Q: The target is a DUF1284 domain-containing protein from a Thermoprotei archaeon, with the sequence: MARLRGHHLICLHFFKPEALGEAFASKARHVLSRLESGEPIIVVDDADEVCSACPYLRGDECAYSEGAEEEIKAMDRDALKLLGLEKGAVTTWSYVKEKVSNVIGEWRSKYCSECEWNKSCFGA

The starting nanobody, numbered sequentially along its chain, is: EVQLVESGGGLVQAGGSLGLSCSASGLTSDDYSRGWYRQAPGKQREFVARIYSSGHALYADTVKGRFTISRDNAKNTVYLQMNSLKPEDTAVYYCSSRNSRLNEYWGQGTLVTVSS

Here is the predicted structure of the unmutated complex.
């Protein structure tokens, strides 16, 4: 089972993983290939498999900025509310993709205008 | 350049309320999200709340329902209303403004002490 946190269930449909370096890009492409092949997803509330290769991982928490992990956990909870999922749920990438198509407008309005990757995700 | 100045900290009894404010100067647009973080002695700085330019607010679980973040763009000021305060809310509170990882600014902090 692939472990994914809430905002990854939305953002990984759009994110260009090369932005975080080759180690992250290789891991993210590997995970995405498994998801597209139908591997089940278990929803988690902490650092997931994609985080394991992120240059900002410090211990088991994201250190993108100071205090980032708790901010990201709050975003994860909002992502799950939008998707109608809960921690511990088992789902599939195809189910998530359908839900994302319905909520991406609200997600972008809330979070993406101040996100440094907005243009990379949606402008190309 | 950009300066963020927090005010409103002080000593308050448990169950009480306190309002913090953070004035910004030198910000060039309204596209900055504004945040509050806190740090207790010997602890890591932790997220408290953030308000985005859209008006959407995000809260840490430990403060949700008790704290309210708001902003006044005309005054370049962000506020944190803290209600039902607990001793574990004791910390230095830092204001944050961010529009990307390259443009993130912090204030020097204001001390909040909640006595039992």
């Amino acid at each position: 089972m692939a472990r994914l946190r809430g905002h990854h269930l939305i953002c990984l449909h759009f994110f260009k993983p090369e932005a975080l370096g080759e180690a992250f890009a290789s891991k993210a492409r590997h995970v995405l290939s498994r998801l597209e092949s139908g591997e089940p997803i278990i929803v988690v509330d902490d650092a997931d498999e994609v985080c394991s290769a992120c240059p900002y991982l410090r211990g088991d928490e994201c250190a993108y900025s100071e205090g980032a992990e708790e901010e990201i956990k709050a975003m994860d909870r909002d992502a799950l509310k939008l998707l109608g999922l809960e921690k511990g749920a088992v789902t599939t990438w195809s189910y998530v993709k359908e839900k994302v198509s319905n909520v991406i407008g609200e997600w972008r309005s809330k979070y993406c205008s101040e996100c440094e990757w907005n243009k990379s995700c949606f402008g190309a | 350049e950009v300066q963020l100045v927090e005010s409103g900290g002080g000593l308050v009894q448990a169950g009480g309320s306190l309002g913090l404010s953070c004035s910004a100067s030198g910000l060039t647009s309204d596209d900055y999200s504004r945040g509050w973080y806190r740090q207790a002695p010997g602890k890591q700085r932790e997220f408290v709340a953030r308000i985005y330019s859209s008006g959407h607010a995000l809260y840490a679980d430990t403060v949700k329902g008790r704290f309210t973040i708001s902003r006044d763009n005309a005054k370049n000021t962000v506020y944190l209303q803290m209600n039902s305060l607990k001793p574990e809310d004791t910390a230095v509170y830092y204001c944050s403004s961010r529009n990307s990882r390259l443009n993130e600014y912090w204030g020097q902090g204001t001390l909040v002490t909640v006595s039992s």

A: All structures and changes in binding here come from prediction, not measurement.

Q: What happens with the binder mutations tyrosine 59 to glycine in CDR2 and asparagine 99 to aspartate in CDR3?

A: Tyr59 only brushes the target's Ala74 and Arg77, and Asn99 its Glu114. The calculation disfavors the pair against the starting design, which remains the template, the design being mutated. No reliable pose emerges. Glycine may loosen the strand, or aspartate may repel Glu114.

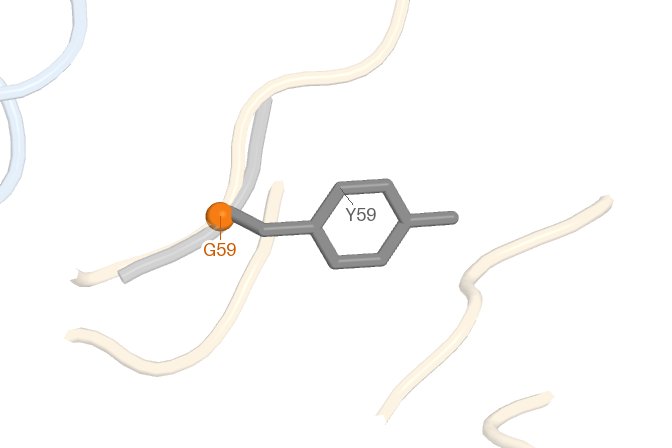
Tyrosine 59 to glycine, with the old side chain gray, the new residue orange and no target residue (blue in the close-ups) near enough to draw. Throughout, dashed lines are the polar contacts of just the one model drawn; the discussion ignores those that don't recur across predictions.

Q: What about tyrosine 52 to arginine in CDR2 with arginine 101 to histidine in CDR3?

A: Tyr52 hydrogen-bonds to the target's Glu71 and lies against its Tyr111 and Glu114, while Arg101 rests on its Tyr64. Predicted binding is much weaker, with no dependable pose. Losing the well-connected Tyr52 ring is one plausible cause.

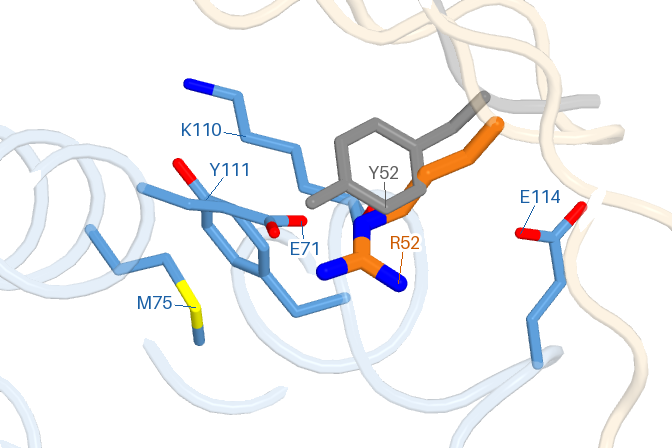
Tyrosine 52 to arginine, among the target's Glu71, Met75, Lys110, Tyr111 and Glu114.

Q: And serine 54 to leucine, in CDR2?

A: Ser54 grazes the target's Ser109 and Lys110. Leucine is strongly disfavored by the calculation. The complex cannot be placed with confidence, but a branched, greasy side chain probably suits this polar spot poorly.

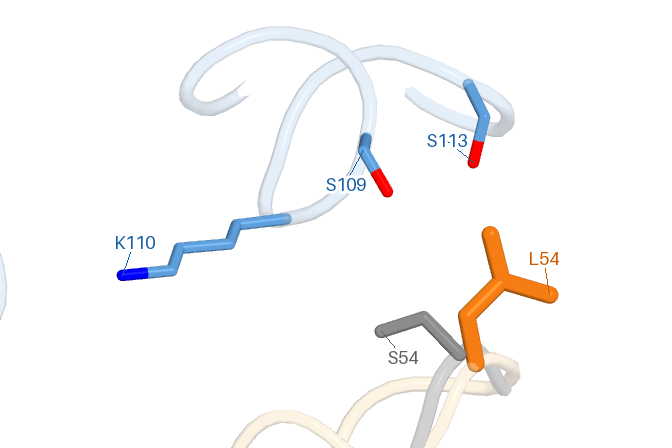
Serine 54 to leucine, near the target's Ser109, Lys110 and Ser113.

Q: How does its neighbor respond, with serine 53 to arginine?

A: Ser53 hydrogen-bonds to the target's Glu114 through both backbone and side chain. Predicted affinity is far lower, and the pose is uncertain. Arginine complements glutamate in charge but may be too long to fit here.

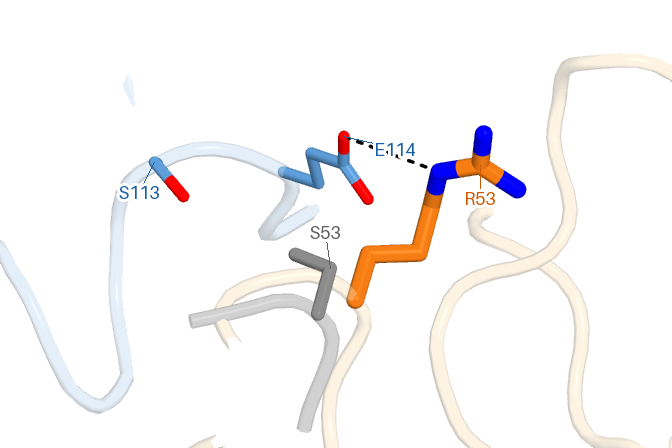
Serine 53 to arginine, beside the target's Ser113 and Glu114.

Q: What of arginine 50 to histidine and leucine 58 to isoleucine in CDR2, plus arginine 101 to asparagine?

A: Arg50 forms a salt bridge with the target's Glu71, Leu58 sits against its Ala74, Met75 and Tyr111, and Arg101 meets its Tyr64. The set is expected to hurt badly and gives no trustworthy pose. Histidine, short and mostly uncharged, probably cannot keep the bridge, though any of the three could be responsible.

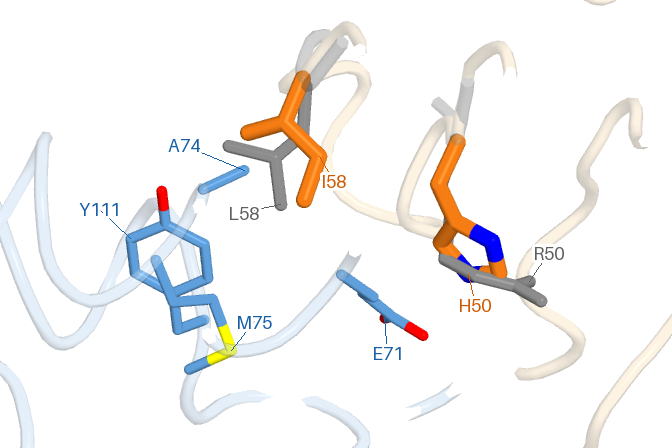
Leucine 58 to isoleucine and arginine 50 to histidine, with the target's Glu71, Ala74, Met75 and Tyr111.

Q: How about serine 33 to lysine in CDR1, arginine 50 to lysine and arginine 101 to tryptophan?

A: Ser33 lightly touches the target's Glu114, while the arginines engage its Glu71 and Tyr64, respectively. This variant is predicted to be deleterious. Lysine keeps the charge at 50 but lacks arginine's forked hydrogen-bonding tip. Without a credible pose, the cause stays open.

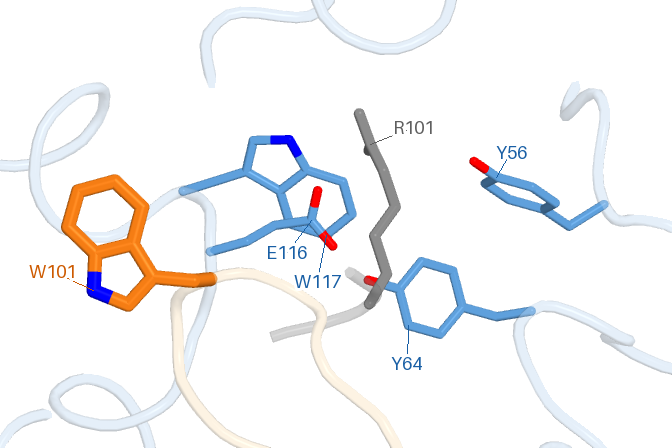
Arginine 101 to tryptophan, overlaid on the template's pose near the target's Tyr64, Glu116 and Trp117.

Q: What comes of serine 54 to asparagine with histidine 56 to glutamine, both in CDR2?

A: Ser54 skims the target's Ser109 and Lys110, while His56 lies against its Lys110 and Tyr111 and hydrogen-bonds to the latter. Predicted binding is much stronger, and this variant becomes the template.

Asn54 hydrogen-bonds to Ser109 and packs against both Ser109 and Lys110, while Gln56 keeps only the Lys110 contact. The binder's Tyr52 and Ala57 backbone also gain contact with Lys110, and its Arg98 with the target's Glu114. The two neutral amides seem to seat CDR2 better against the end of this helix, though their shares cannot be separated.

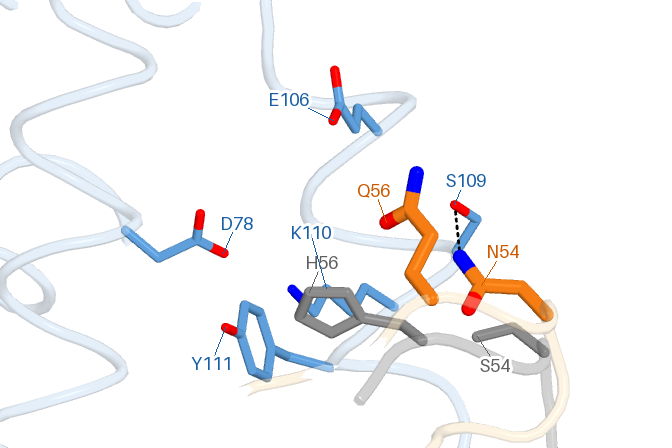
Histidine 56 to glutamine and serine 54 to asparagine, facing the target's Ser109, Lys110 and Tyr111.

Q: And arginine 50 to proline?

A: Arg50 is salt-bridged to the target's Glu71. The calculation heavily disfavors the mutation and finds no convincing pose. Proline removes the charge and may also distort the strand.

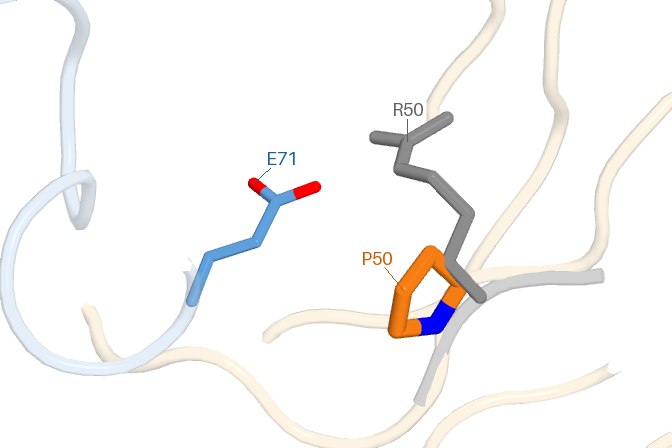
Arginine 50 to proline, overlaid on the template's pose beside the target's Glu71.

Q: What about serine 33 to histidine, asparagine 54 to aspartate and glutamine 56 to tyrosine?

A: In this template, Ser33 hydrogen-bonds to the target's Glu114, Asn54 holds its Ser109 and Lys110, and Gln56 leans on Lys110. Predicted affinity drops sharply, leaving the pose unresolved. Aspartate lacks asparagine's hydrogen-bond donor, and either new ring might crowd the interface.

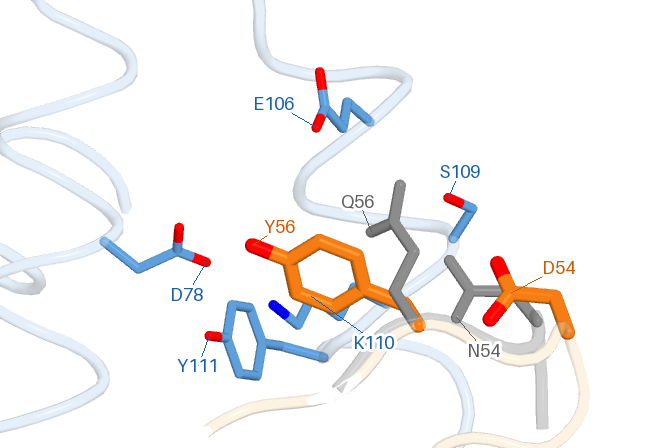
Asparagine 54 to aspartate and glutamine 56 to tyrosine, overlaid on the template's pose near the target's Ser109, Lys110 and Tyr111.

Q: How does leucine 102 to proline fare in CDR3?

A: Leu102 has no consistent contact with the target. The mutation is predicted to be beneficial and is carried forward. Pro102 makes no lasting contact in this model either, but the binder's Arg101 gains a backbone-to-backbone hydrogen bond with the target's Glu114, and its Trp106 meets the target's Glu66. Proline may act indirectly, stiffening the loop in a useful shape.

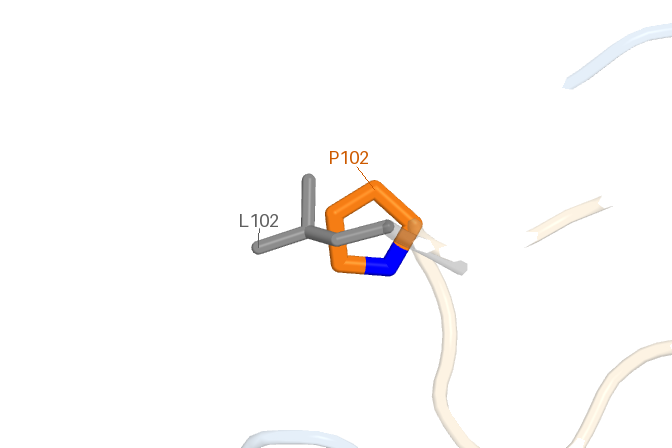
Leucine 102 to proline, with no target residue close enough to show.

Q: What happens with alanine 57 to proline in CDR2, plus asparagine 99 to lysine and serine 100 to threonine in CDR3?

A: The Ala57 backbone hydrogen-bonds to the target's Lys110. Asn99 brushes the target's Ser113 and Glu114, and Ser100 its Glu114 and Glu116. The calculation favors the trio, so all three enter the template.

Pro57 keeps the backbone bond, Lys99 stays peripheral and Thr100 packs against Glu116, although the binder's Arg101 loses a hydrogen bond to the target's Ser65. Threonine's extra methyl, a firmer CDR2 or added positive charge near the glutamates could each contribute.

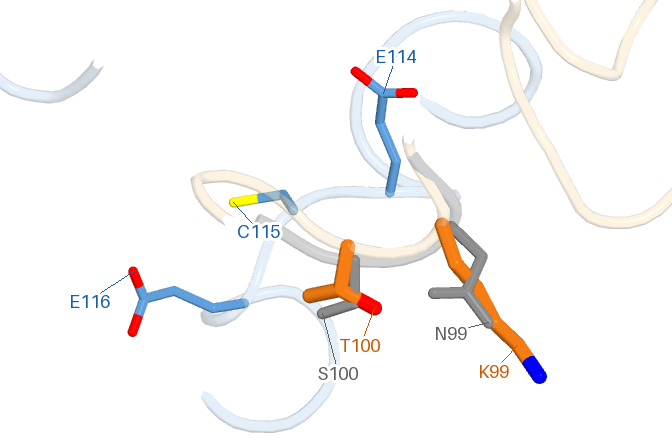
Serine 100 to threonine and asparagine 99 to lysine, by the target's Glu114, Cys115 and Glu116.

Q: And arginine 98 to tyrosine, in CDR3?

A: Arg98 now forms salt bridges with the target's Glu71 and Glu114. Predicted binding is far weaker. Tyr98 only grazes the target's Tyr64 and Glu114. The binder's Ser53 gains hydrogen bonds to Glu114, but its Ser33, Tyr52 and Leu58 each lose a contact. A neutral ring apparently cannot replace a positive charge between two acids.

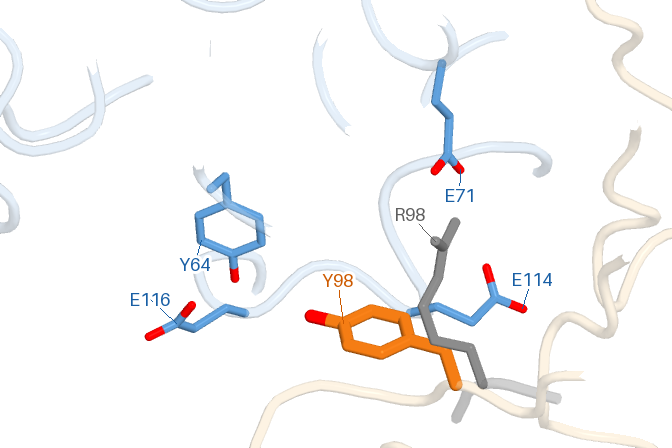
Arginine 98 to tyrosine, among the target's Tyr64, Glu71, Glu114 and Glu116.

Q: What about arginine 98 to leucine?

A: The same two salt bridges are at stake. Leucine is expected to hurt, though less than tyrosine. It rests against the target's Glu114, which gains a salt bridge from the binder's Arg101, perhaps in partial compensation. The binder's Tyr52 loses its bond to the target's Glu71, and its Thr100 and Pro102 lose packing.

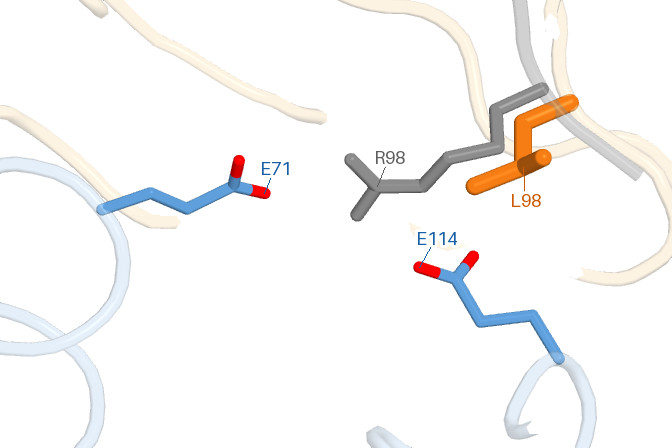
Arginine 98 to leucine, with the target's Glu71 and Glu114.

Q: What of proline 57 to tyrosine with threonine 100 to proline?

A: Pro57 bonds through its backbone to the target's Lys110, and Thr100 packs against its Glu116. The pair is predicted to be highly deleterious. Tyr57 keeps the backbone bond, but Pro100 contacts the target's Glu114 instead. The binder's Tyr52 loses its bond to the target's Glu71, and its Pro102 leaves the target's Tyr64. Proline may bend CDR3 unhelpfully here, though the tyrosine could also matter.

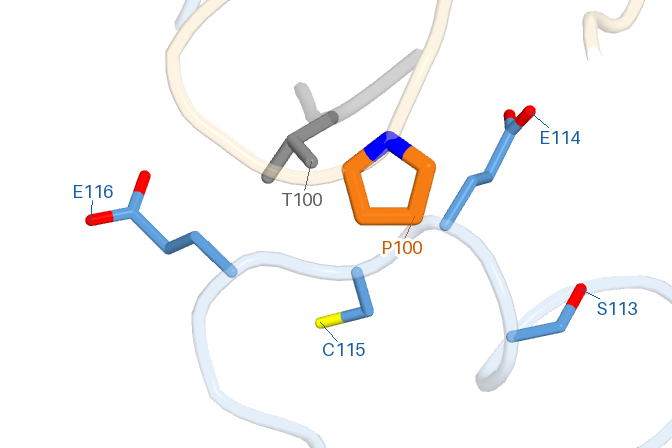
Threonine 100 to proline, near the target's Ser113, Glu114, Cys115 and Glu116.

Q: How about asparagine 54 to serine with threonine 100 to serine?

A: Asn54 engages the target's Ser109 and Lys110, and Thr100 its Glu116. Predicted affinity is lower. Both serines make only glancing contact, and the Ser109 hydrogen bond is gone, suggesting that serine is too small at one or both positions.

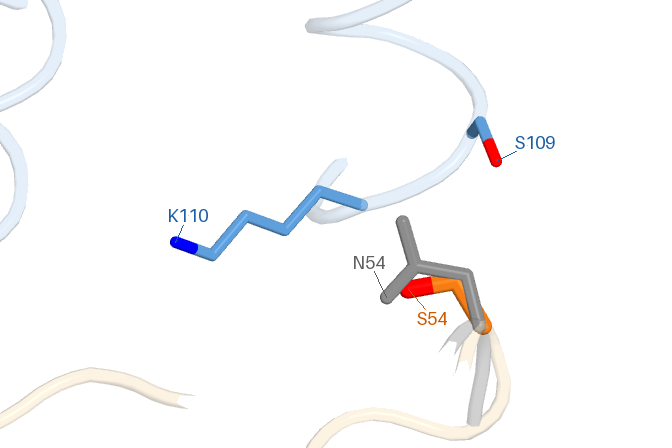
Asparagine 54 to serine, beside the target's Ser109 and Lys110.

Q: And asparagine 54 to serine with proline 102 to leucine?

A: Asn54 bonds to the target's Ser109, and in this template Pro102 touches its Tyr64. The calculation disfavors the variant. Ser54 again loses its hold. Leu102 reaches both Tyr64 and the target's Glu116, but the binder's Arg101 loses its backbone bond to the target's Glu114, consistent with proline shaping the loop.

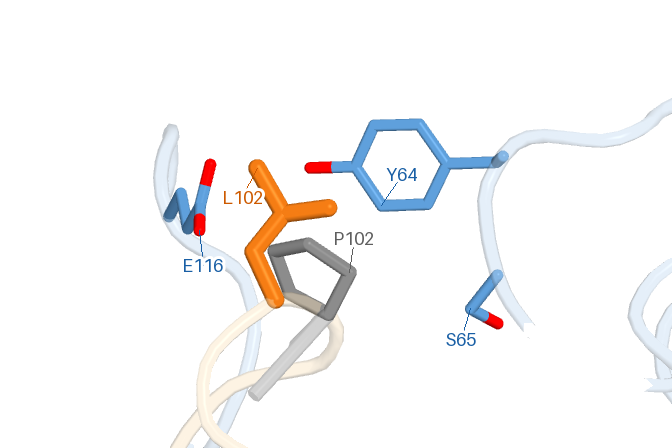
Proline 102 to leucine, with the target's Tyr64, Ser65 and Glu116.

Q: What does leucine 58 to methionine do?

A: Leu58 sits against the target's Ala74 and Met75. Predicted binding is weaker. Methionine keeps those neighbors and adds the target's Glu71 and Tyr111, while the binder's Arg101 gains a backbone bond to the target's Tyr64. These contacts do not explain the loss, though ordering a more flexible side chain may carry a cost.

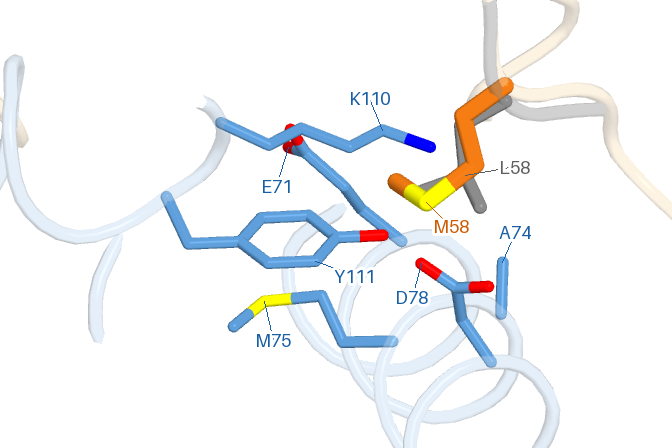
Leucine 58 to methionine, among the target's Glu71, Ala74, Met75 and Tyr111.

Q: What about tyrosine 52 to arginine on its own?

A: Tyr52 hydrogen-bonds to the target's Glu71 and packs against its Lys110, Tyr111 and Glu114. The mutation is expected to hurt greatly. Arg52 gains a salt bridge to Glu114 and a hydrogen bond to the Lys110 backbone, but gives up Glu71. The binder's Asn54 also loses its packing, and its Pro57 the bond to Lys110. The ring probably positions CDR2 in a way that added charge cannot.

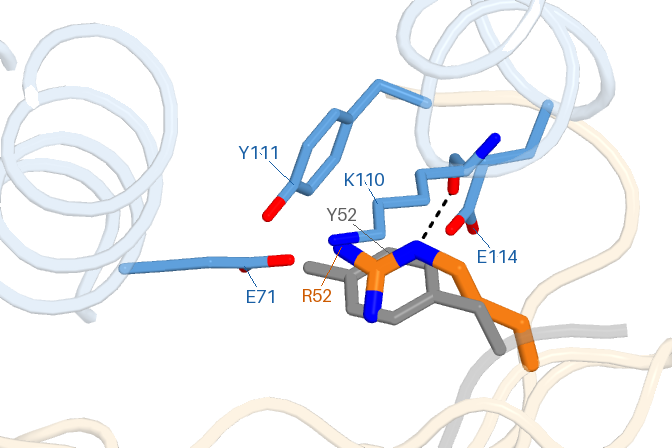
Tyrosine 52 to arginine, with the target's Glu71, Lys110, Tyr111 and Glu114.

Q: Which design comes out best?

A: It is the template carrying Asn54, Gln56, Pro57, Lys99, Thr100 and Pro102, with a confidently modelled interface and much stronger predicted binding than the start.

Its sequence is: EVQLVESGGGLVQAGGSLGLSCSASGLTSDDYSRGWYRQAPGKQREFVARIYSNGQPLYADTVKGRFTISRDNAKNTVYLQMNSLKPEDTAVYYCSSRKTRPNEYWGQGTLVTVSS

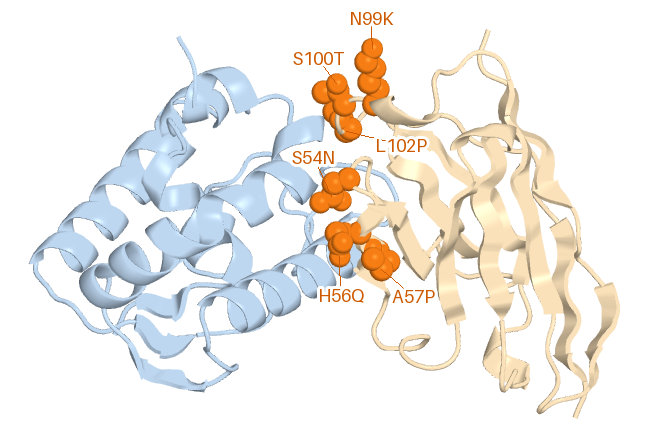
The final complex, with the target pale blue, the binder pale orange and side chains that differ from the start as orange spheres.

Q: What does this target want from a binder?

A: The predictions favor positive charge and hydrogen-bond donors around the target's Glu71 and Glu114. The binder's Arg50, Arg101 and Tyr52 engage Glu71, Ser33 bonds to Glu114, and Arg98 bridges both. Framework residues Tyr37, Arg45, Phe47 and Asp61 add contacts but go untested.

In CDR2, they favor tyrosine at 52, a small serine at 53, neutral amides at 54 and 56 facing the target's Ser109 and Lys110, and leucine at 58 against its Ala74 and Met75. In CDR3, they favor proline at 102. Pro57, Lys99 and Thr100 are supported only as a group.

They argue against proline at 50, arginine at 52 or 53, leucine at 54, methionine at 58 and neutral replacements at 98. Extra charge or extra contacts alone do not ensure higher predicted affinity.